# A helical minibinder against a DUF4268 domain

The site on this DUF4268 domain-containing protein from Acidobacteriota poses a problem of mixed chemistry. Aromatic and aliphatic side chains lie among arginines and beside an acidic stretch, so a binder has to cover nonpolar surface while leaving the nearby charges either paired or in water. All structures and binding effects here come from computation, not from experiment.

Target sequence: MARNSLKTVRENLQAYADRGIFRGFSEVSGGRFRFIWIMQHEMELMVDTTGPALRFKNLLPGVPAKSRMYSELRKYIEQRHDPALPEHRRIDRRMAEARCHNRSGCVSISLQVRKNQYAYGVNRIVNLVHELFVHLREAYPDYLLENFDVPED

Starting binder, 68 residues: MNEVEEKAFEALFKLMMKLNKDSGISKRRIKFEARLYVDLVAFEIYKNGEKDDELKKLEKAFEEAVKK

This is the structural model for those sequences.
Amino acid sequence: MARNSLKTVRENLQAYADRGIFRGFSEVSGGRFRFIWIMQHEMELMVDTTGPALRFKNLLPGVPAKSRMYSELRKYIEQRHDPALPEHRRIDRRMAEARCHNRSGCVSISLQVRKNQYAYGVNRIVNLVHELFVHLREAYPDYLLENFDVPED
Amino acid sequence: MNEVEEKAFEALFKLMMKLNKDSGISKRRIKFEARLYVDLVAFEIYKNGEKDDELKKLEKAFEEAVKK
Repeated sequence: MARNSLKTVRENLQAYADRGIFRGFSEVSGGRFRFIWIMQHEMELMVDTTGPALRFKNLLPGVPAKSRMYSELRKYIEQRHDPALPEHRRIDRRMAEARCHNRSGCVSISLQVRKNQYAYGVNRIVNLVHELFVHLREAYPDYLLENFDVPED
Repeated sequence: MNEVEEKAFEALFKLMMKLNKDSGISKRRIKFEARLYVDLVAFEIYKNGEKDDELKKLEKAFEEAVKK
């Protein structure tokens, strides 16, 4: 059971890597995946088969728990479960439920998976993060520059 | 990021540098915005089932605009 769930997650994440969306895709231990995606930012997605859940760990740094930004983020994620949204942008509560968590100003996004629907879960949490960064680009562009700019040249 | 995405980023970055040369906007910010835009658009193109050639068309459009 847990082995099949992990295999499903691995295969669905690999599909993004095969298309060049995720770079540097690796499994660092059973159920922990690292890759570079948006703005050359290394991301970590973790599978918790006991939850059961998928987690983008420590996705957004520098978001104080008592901030307007965090309050709006919680509302944004809740709104992604609205039945009025198109199916490809909606999270169906019968299959999954996404939440955000704040630990010392670092935000993680988790998605609880129902009925072992991990393929749906992977698809939905990846789309959620993409839509979140689309939203942040418009609402908090300076935040993104300050926290996600990669030193270089 | 695949080769097509990198070329689209470079083309967009060059275009935005040209369009903003008198703006006071820093090179750092322009580069960041170009990277962000391409990364977000590349995923949208992927999710819509479109092929990498749509990114190549976008790269060519940016390059042509820079030449003018």

The binder meets the site mainly through helix 2. The early turns of that helix face target L145 and D149, the middle crosses target M39 and R137, and the far end reaches target Y16, R19 and I21. Each design is made from the running best, initially the starting binder, and compared with it.

## The two ends of helix 2

Design 1 makes Y37I and Y46R. Binder Y37 only grazes target R137, while binder Y46 rests against target Y16, R19 and I21. Together, these substitutions strengthen predicted binding, and both are carried forward.

Binder I37 now packs against target R137, which also forms a salt bridge with binder E33. Binder R46 lies along target R19, G20 and I21 and hydrogen-bonds to the G20 backbone, while the backbone of binder K47 bonds to target R19. A closer fit at R137 or the added polar contacts could explain the gain, but the two substitutions cannot be separated.

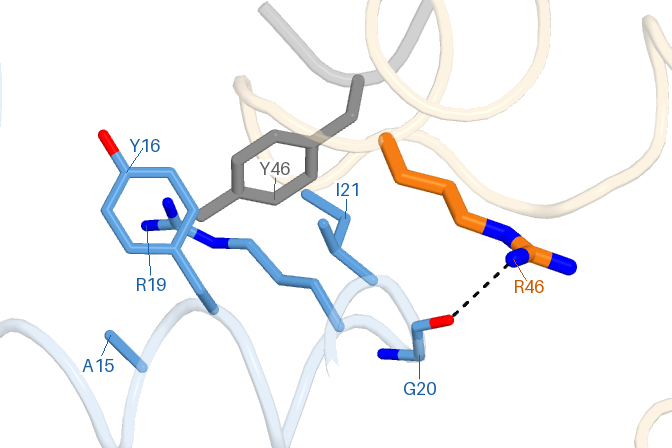
Binder Y46R beside target Y16, R19, G20 and I21, with the old side chain in gray, the new one in orange and target residues in blue. Each close-up shows one of several predicted models, with close polar atoms joined by dashes; the discussion ignores those that don't recur across predictions.

Design 2 pairs D39Q with K47A. Binder D39 hydrogen-bonds to the backbone of target M39, and binder K47 bonds to target N127 as well as R19. Against the running best, the computed result is worse.

Binder Q39 keeps the backbone bond, but A47 hardly reaches the target. Losing the lysine's long polar side chain is a plausible cause, although binder N48 picks up a bond to target N127.

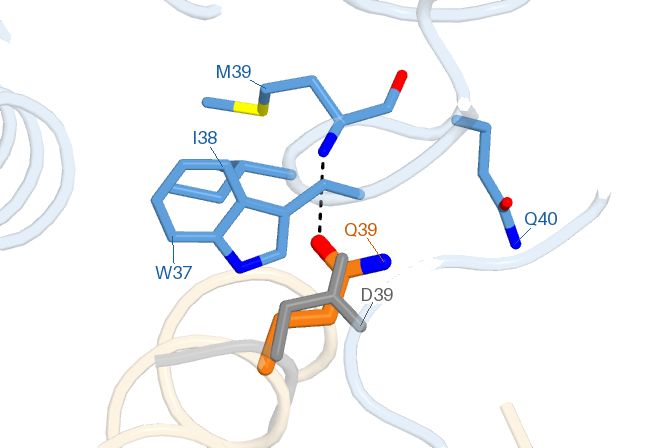
Binder D39Q beside target W37, I38, M39 and Q40.

Design 3 replaces three arginines through R28Q, R29K and R46N. Binder R28 and R29 both touch target L145 and form salt bridges with target D149 and D142, respectively; binder R46 lies along target R19 to I21. Should these substitutions be made, recognition of the target is predicted to deteriorate sharply.

Binder K29 preserves its salt bridge, but Q28 touches only target V150, and N46 only target I21. The cost probably comes from the lost charge pair at one end of the helix and the shorter reach at the other.

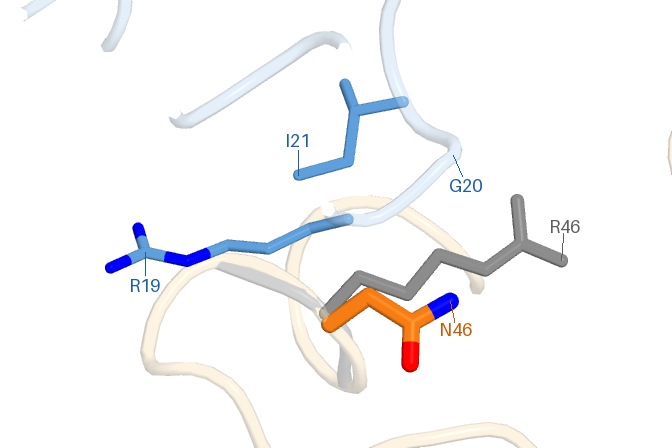
Binder R46N beside target R19, G20 and I21.

Design 4 makes F32Y and I37A. Binder F32 sits among target M39, L144, L145, F148 and D149, and binder I37 leans on target R137. This form is expected to grip the target much less tightly.

Binder Y32 hydrogen-bonds to the backbone of target P141 but leaves F148 and D149, and binder A37 scarcely meets target R137. The hydroxyl may draw the ring out of its largely nonpolar seat, though the packing lost with isoleucine could matter too.

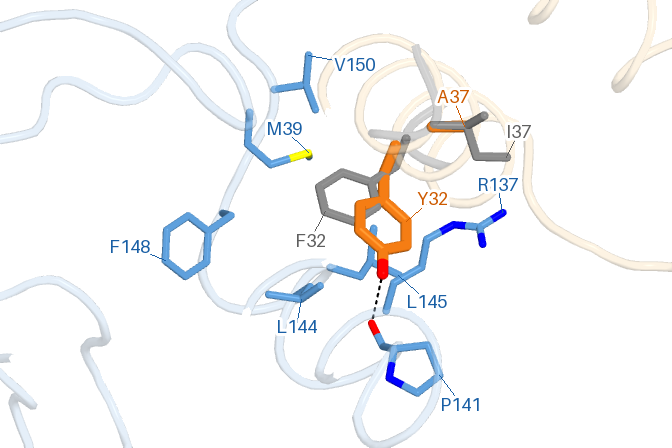
Binder F32Y and I37A with target M39, R137, P141, L144, L145 and F148.

Design 5 combines E33Q, E50G and E63Q. Binder E33 forms a salt bridge with target R137, whereas binder E50 in a loop and E63 in helix 3 have no lasting target contact. The three substitutions strengthen modelled binding and join the running best.

Binder Q33 holds target R137 through a neutral hydrogen bond. The contacts do not explain the gain. Removing three negative charges might ease the approach to the target's acidic stretch, or the glycine might relax its loop.

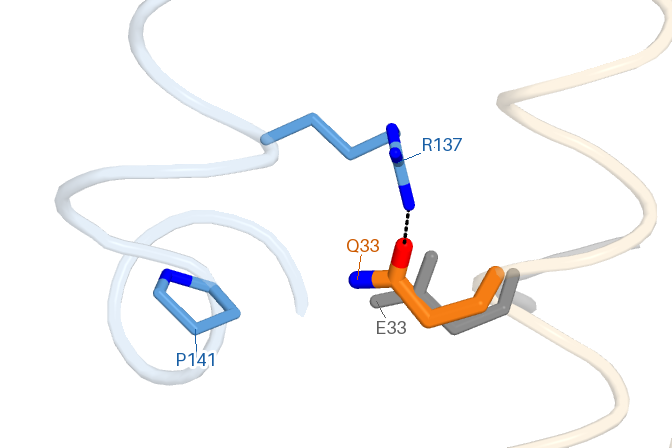
Binder E33Q beside target R137 and P141.

## The surface around target H130 and I21

Design 6 makes N2Q, L40S and F43H. Binder N2 brushes target R23. Binder L40 covers target F133 and V134 and bonds to H130 through its own backbone, while binder F43 nests among target Y16, I21, W37, V126, N127 and H130. Relative to the running best, the prediction is far worse.

Binder Q2 stays peripheral, S40 makes only glancing contact, and H43 keeps just target W37 and H130, with a hydrogen bond to W37. Smaller, polar side chains probably fail to bury this hydrophobic surface, and the new bond does not appear to compensate.

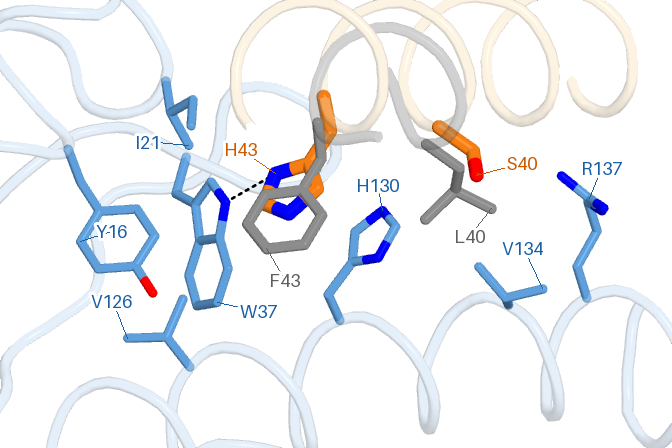
Binder F43H and L40S with target Y16, I21, W37, V126, H130 and V134.

Design 7 pairs L36V with K47Y. Binder L36 lies against target M39 and R137, and binder K47 hydrogen-bonds to target R19 and N127. If both are made, predicted recognition deteriorates greatly.

Binder V36 keeps the same partners. Binder Y47 packs against target Y16 and N127 and adds bonds to N123 and R124, but binder F43 loses its own contact with Y16 and N127. The tyrosine may compete with F43 for that surface, and the β-branched valine may suit the helix less well than leucine.

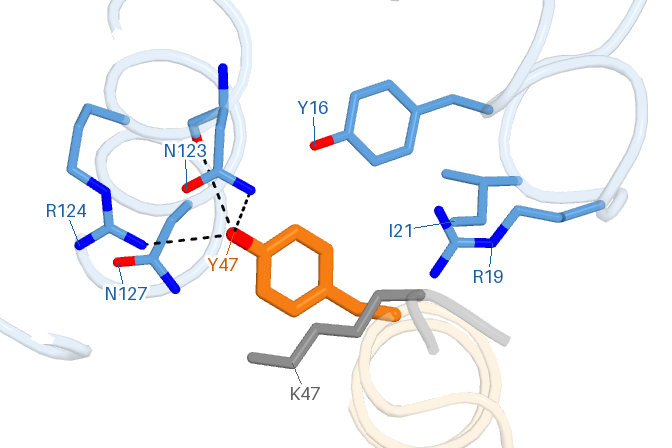
Binder K47Y among target Y16, R19, N123, R124 and N127.

Design 8 makes E5Y, F43Y and R46H. Binder E5, in helix 1, pairs with target R23; binder F43 fills the pocket by target W37 and H130; and binder R46 touches target R19 and I21 and bonds to G20. The resulting binder is predicted to hold the target far less tightly.

Binder Y5 rests on target R23 without a salt bridge. Binder Y43 bonds to target N127 but leaves I21, and binder H46 touches target Y16, R19 and I21 without bonding to G20. Binder L40 also loses target F133, so accommodating the hydroxyl at position 43 may shift the helix, though any of the three substitutions could contribute.

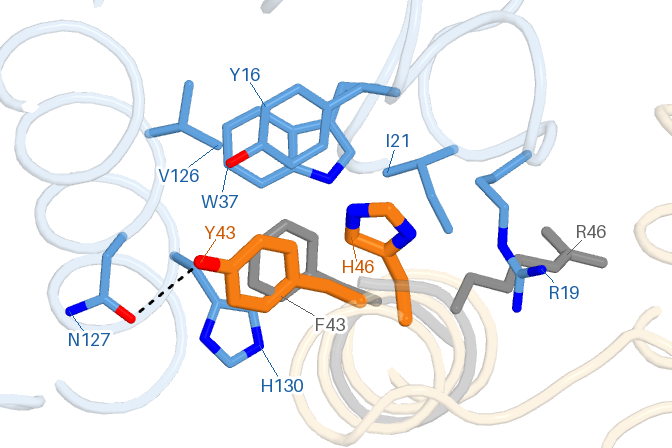
Binder F43Y and R46H with target Y16, R19, I21, W37, N127 and H130.

Design 9 brings I37S and L40A. Binder I37 contacts target R137, and binder L40 covers target F133 and V134. These substitutions greatly weaken computed binding.

Binder S37 hydrogen-bonds to target R137 as binder Q33 loses its bond there, and binder A40 only skims target H130 and V134. The likely cost is lost nonpolar bulk in the middle of the interface.

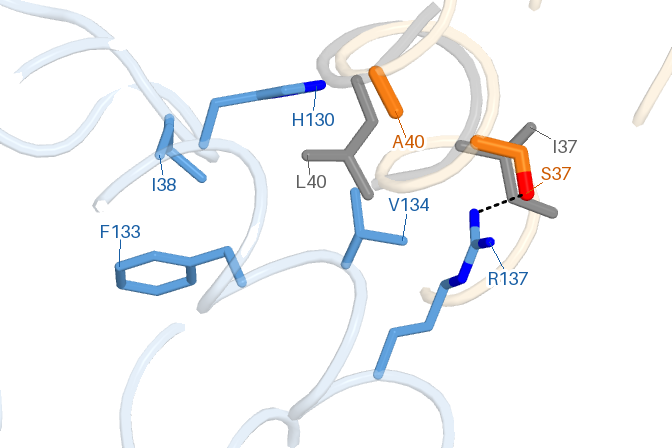
Binder L40A and I37S facing target H130, F133, V134 and R137.

Design 10 makes E5Q and R46M. Binder E5 has its salt bridge with target R23, and binder R46 spans target R19 to I21. Compared with the running best, modelled binding is worse.

Binder M46 packs against target Y16, R19 and I21, and the bond to the target G20 backbone now comes from binder Q5. Methionine offers much of arginine's length without its polar tip. That difference, or the loss of the salt bridge, may account for the decline.

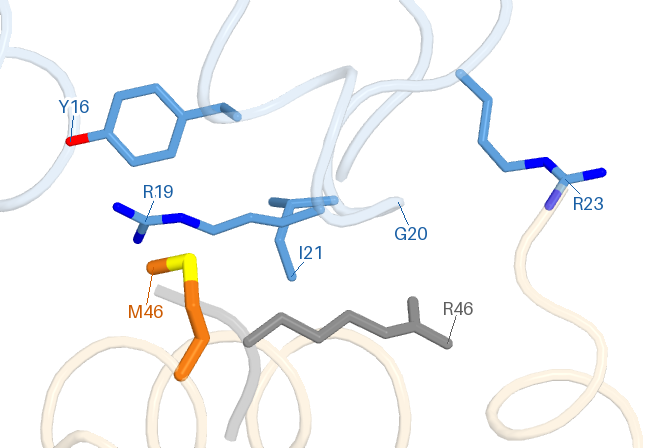
Binder R46M beside target Y16, R19, G20, I21 and R23.

## The patch around target L145 and D149

Design 11 combines R28K, F32E and E44D. Binder R28 touches target L145 and pairs with D149, binder F32 occupies the adjoining nonpolar patch, and binder E44 rests on target H130. Should all three be made, recognition is expected to deteriorate severely.

Binder K28 moves to target E152, and binder D44 nearly loses target H130. Binder E32 leaves target M39, L144 and F148 and sits close to the like charge of D149. Lost burial and electrostatic repulsion probably act together.

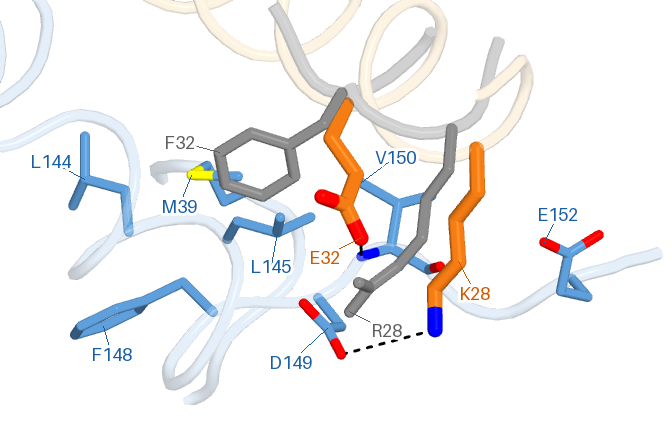
Binder F32E and R28K with target M39, L145, F148, D149 and E152.

Design 12 makes F32L, Q33V and F43D. Binder F32 lies by target L145, binder Q33 bonds to target R137, and binder F43 sits by target W37. This form has a far weaker predicted grip on the target.

The binder cannot be placed reliably, so no new contacts can be assigned. Removing both rings, and putting a carboxylate where one was buried, plausibly leaves too little to seat the helix.

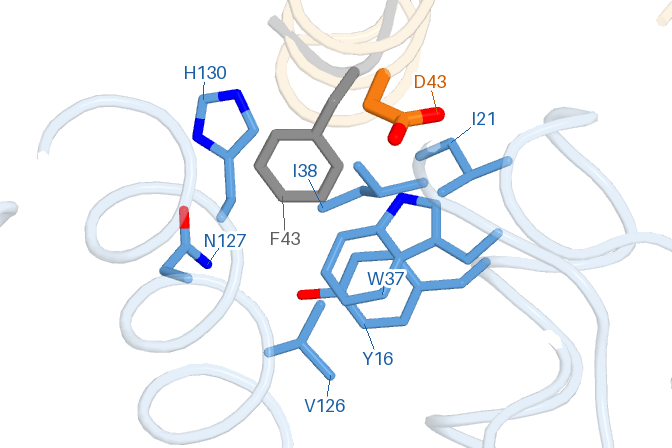
Binder F43D, with the variant laid onto the earlier design's pose, among target Y16, I21, W37, V126, N127 and H130.

## The target loops around R23 and M39

Design 13 makes M1I, I37L and R46A. Binder M1 lightly touches target R23 and Q40, binder I37 contacts target R137, and binder R46 runs along target R19 to I21. The set weakens predicted binding by a wide margin.

Binder I1 remains marginal and L37 still meets target R137, but binder A46 retains only target I21. Truncating the arginine is the most visible change and a likely contributor, though it is not isolated.

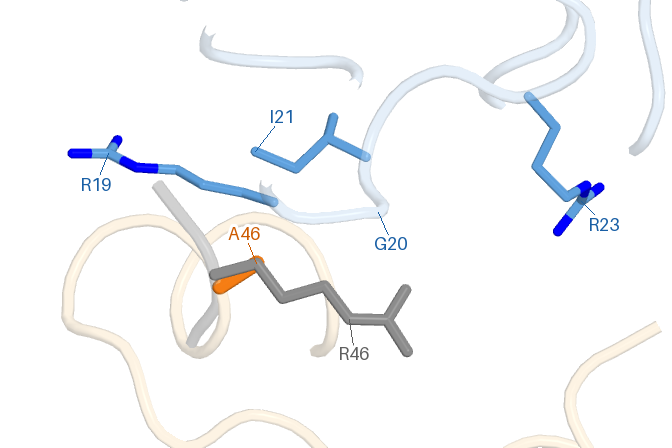
Binder R46A beside target R19, G20, I21 and R23.

Design 14 combines D39L, L40V and R46Q. Binder D39 and R46 bond to the backbones of target M39 and G20, respectively, and binder L40 covers target F133 and V134. Set against the running best, the computed outcome is far worse.

Binder L39 has no side-chain group that can hydrogen-bond, and V40 no longer reaches target F133. Binder Q46 bonds to target R19, while binder K47 loses its bond there. The missing polar contact at position 39 and thinner packing at 40 are plausible causes.

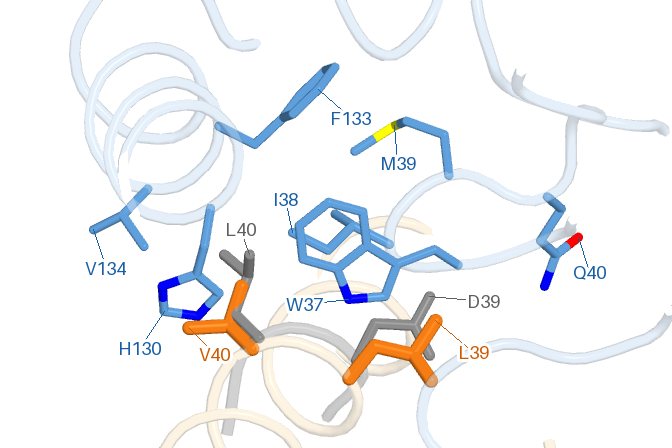
Binder L40V and D39L with target W37, I38, M39, H130, F133 and V134.

Design 15 makes K21E, D39Q and L55F. Binder D39 bonds to the target M39 backbone; binder K21 in a loop and L55 in helix 3 make no persistent contact. With these substitutions, recognition is predicted to improve, and all three are carried forward.

Binder Q39 keeps the backbone bond, and E21 and F55 stay off the interface. The bonds from binder R46 to target G20 and from binder K47 to target R19 disappear, so neither seems essential. The contacts leave the gain unexplained; an effect within the binder's own fold is possible. Since D39Q also appears in design 2, K47A becomes the likelier cause of that earlier loss.

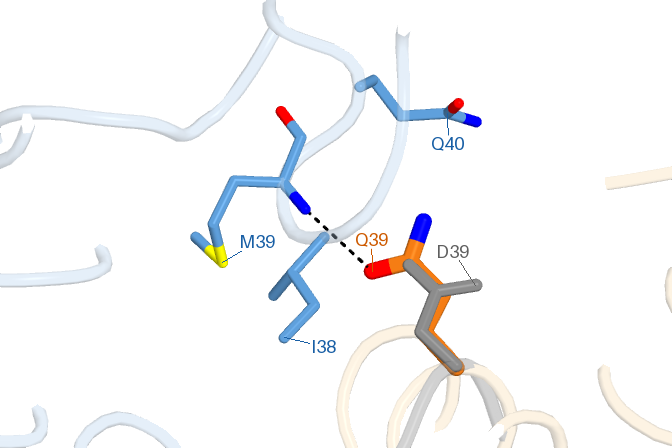
Binder D39Q beside target I38, M39 and Q40.

Design 16 pairs M1Y with F32R. Binder M1 grazes target R23 and Q40, and binder F32 contacts target M39, L144, L145, F148 and D149. This form is modelled to grip the target much less tightly.

Binder Y1 packs against target R23 and Q40 and bonds to the latter. Binder R32 gains a salt bridge with target D149 but abandons M39, L144 and F148. Even a complementary charge appears to be a poor exchange for the ring's nonpolar packing.

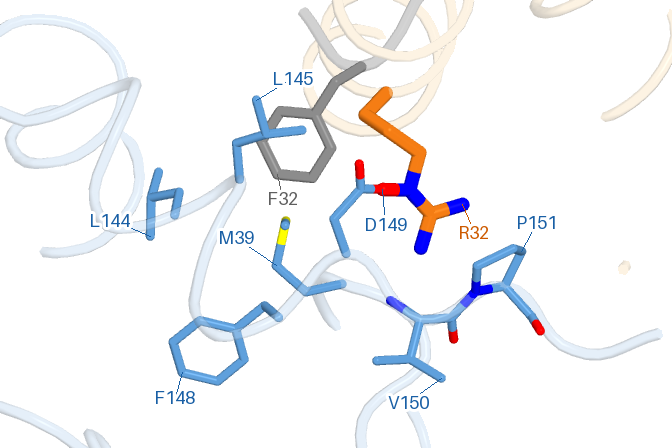
Binder F32R with target M39, L144, L145, F148, D149 and V150.

## The whole interface

Design 15 is the overall best, with predicted binding far better than the start and a confidently modelled interface. It carries K21E, E33Q, Y37I, D39Q, Y46R, E50G, L55F and E63Q.

Final binder: MNEVEEKAFEALFKLMMKLNEDSGISKRRIKFQARLIVQLVAFEIRKNGGKDDEFKKLEKAFQEAVKK

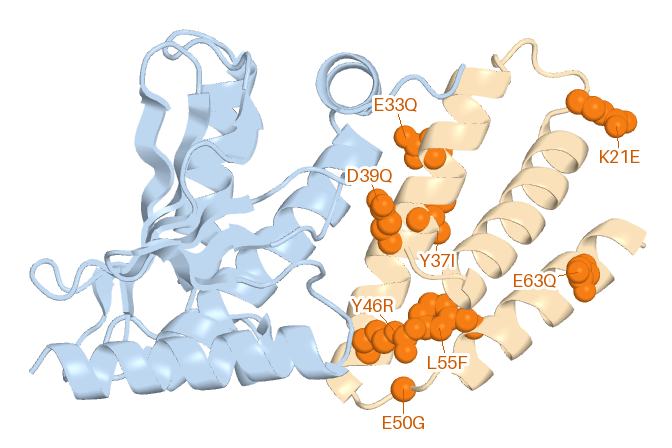
The final complex, with the target in pale blue, the binder in pale orange and side chains that differ from the start as orange spheres.

Every design changes several residues, so preferences at single positions are inferences. The predictions favor a helix with a continuous nonpolar face and a phenylalanine near each end: binder F32 against target M39, L144, L145 and F148, and binder F43 among target Y16, I21, W37, V126 and H130. Between them, binder L36, I37 and L40 supply aliphatic bulk over target M39, F133, V134 and R137.

Around that face, the predictions favor long polar side chains. Binder R28, R29 and K31 meet the target's acidic stretch, a neutral Q33 bonds to target R137, and a hydrogen-bonding residue at binder position 39 meets the target M39 backbone. Binder R46 and K47 reach target I21 and N127, respectively.

The predictions disfavor adding a hydroxyl or a charge at either phenylalanine position, shrinking the central aliphatic residues, replacing binder R46, and accepting new polar contacts at the expense of nonpolar packing.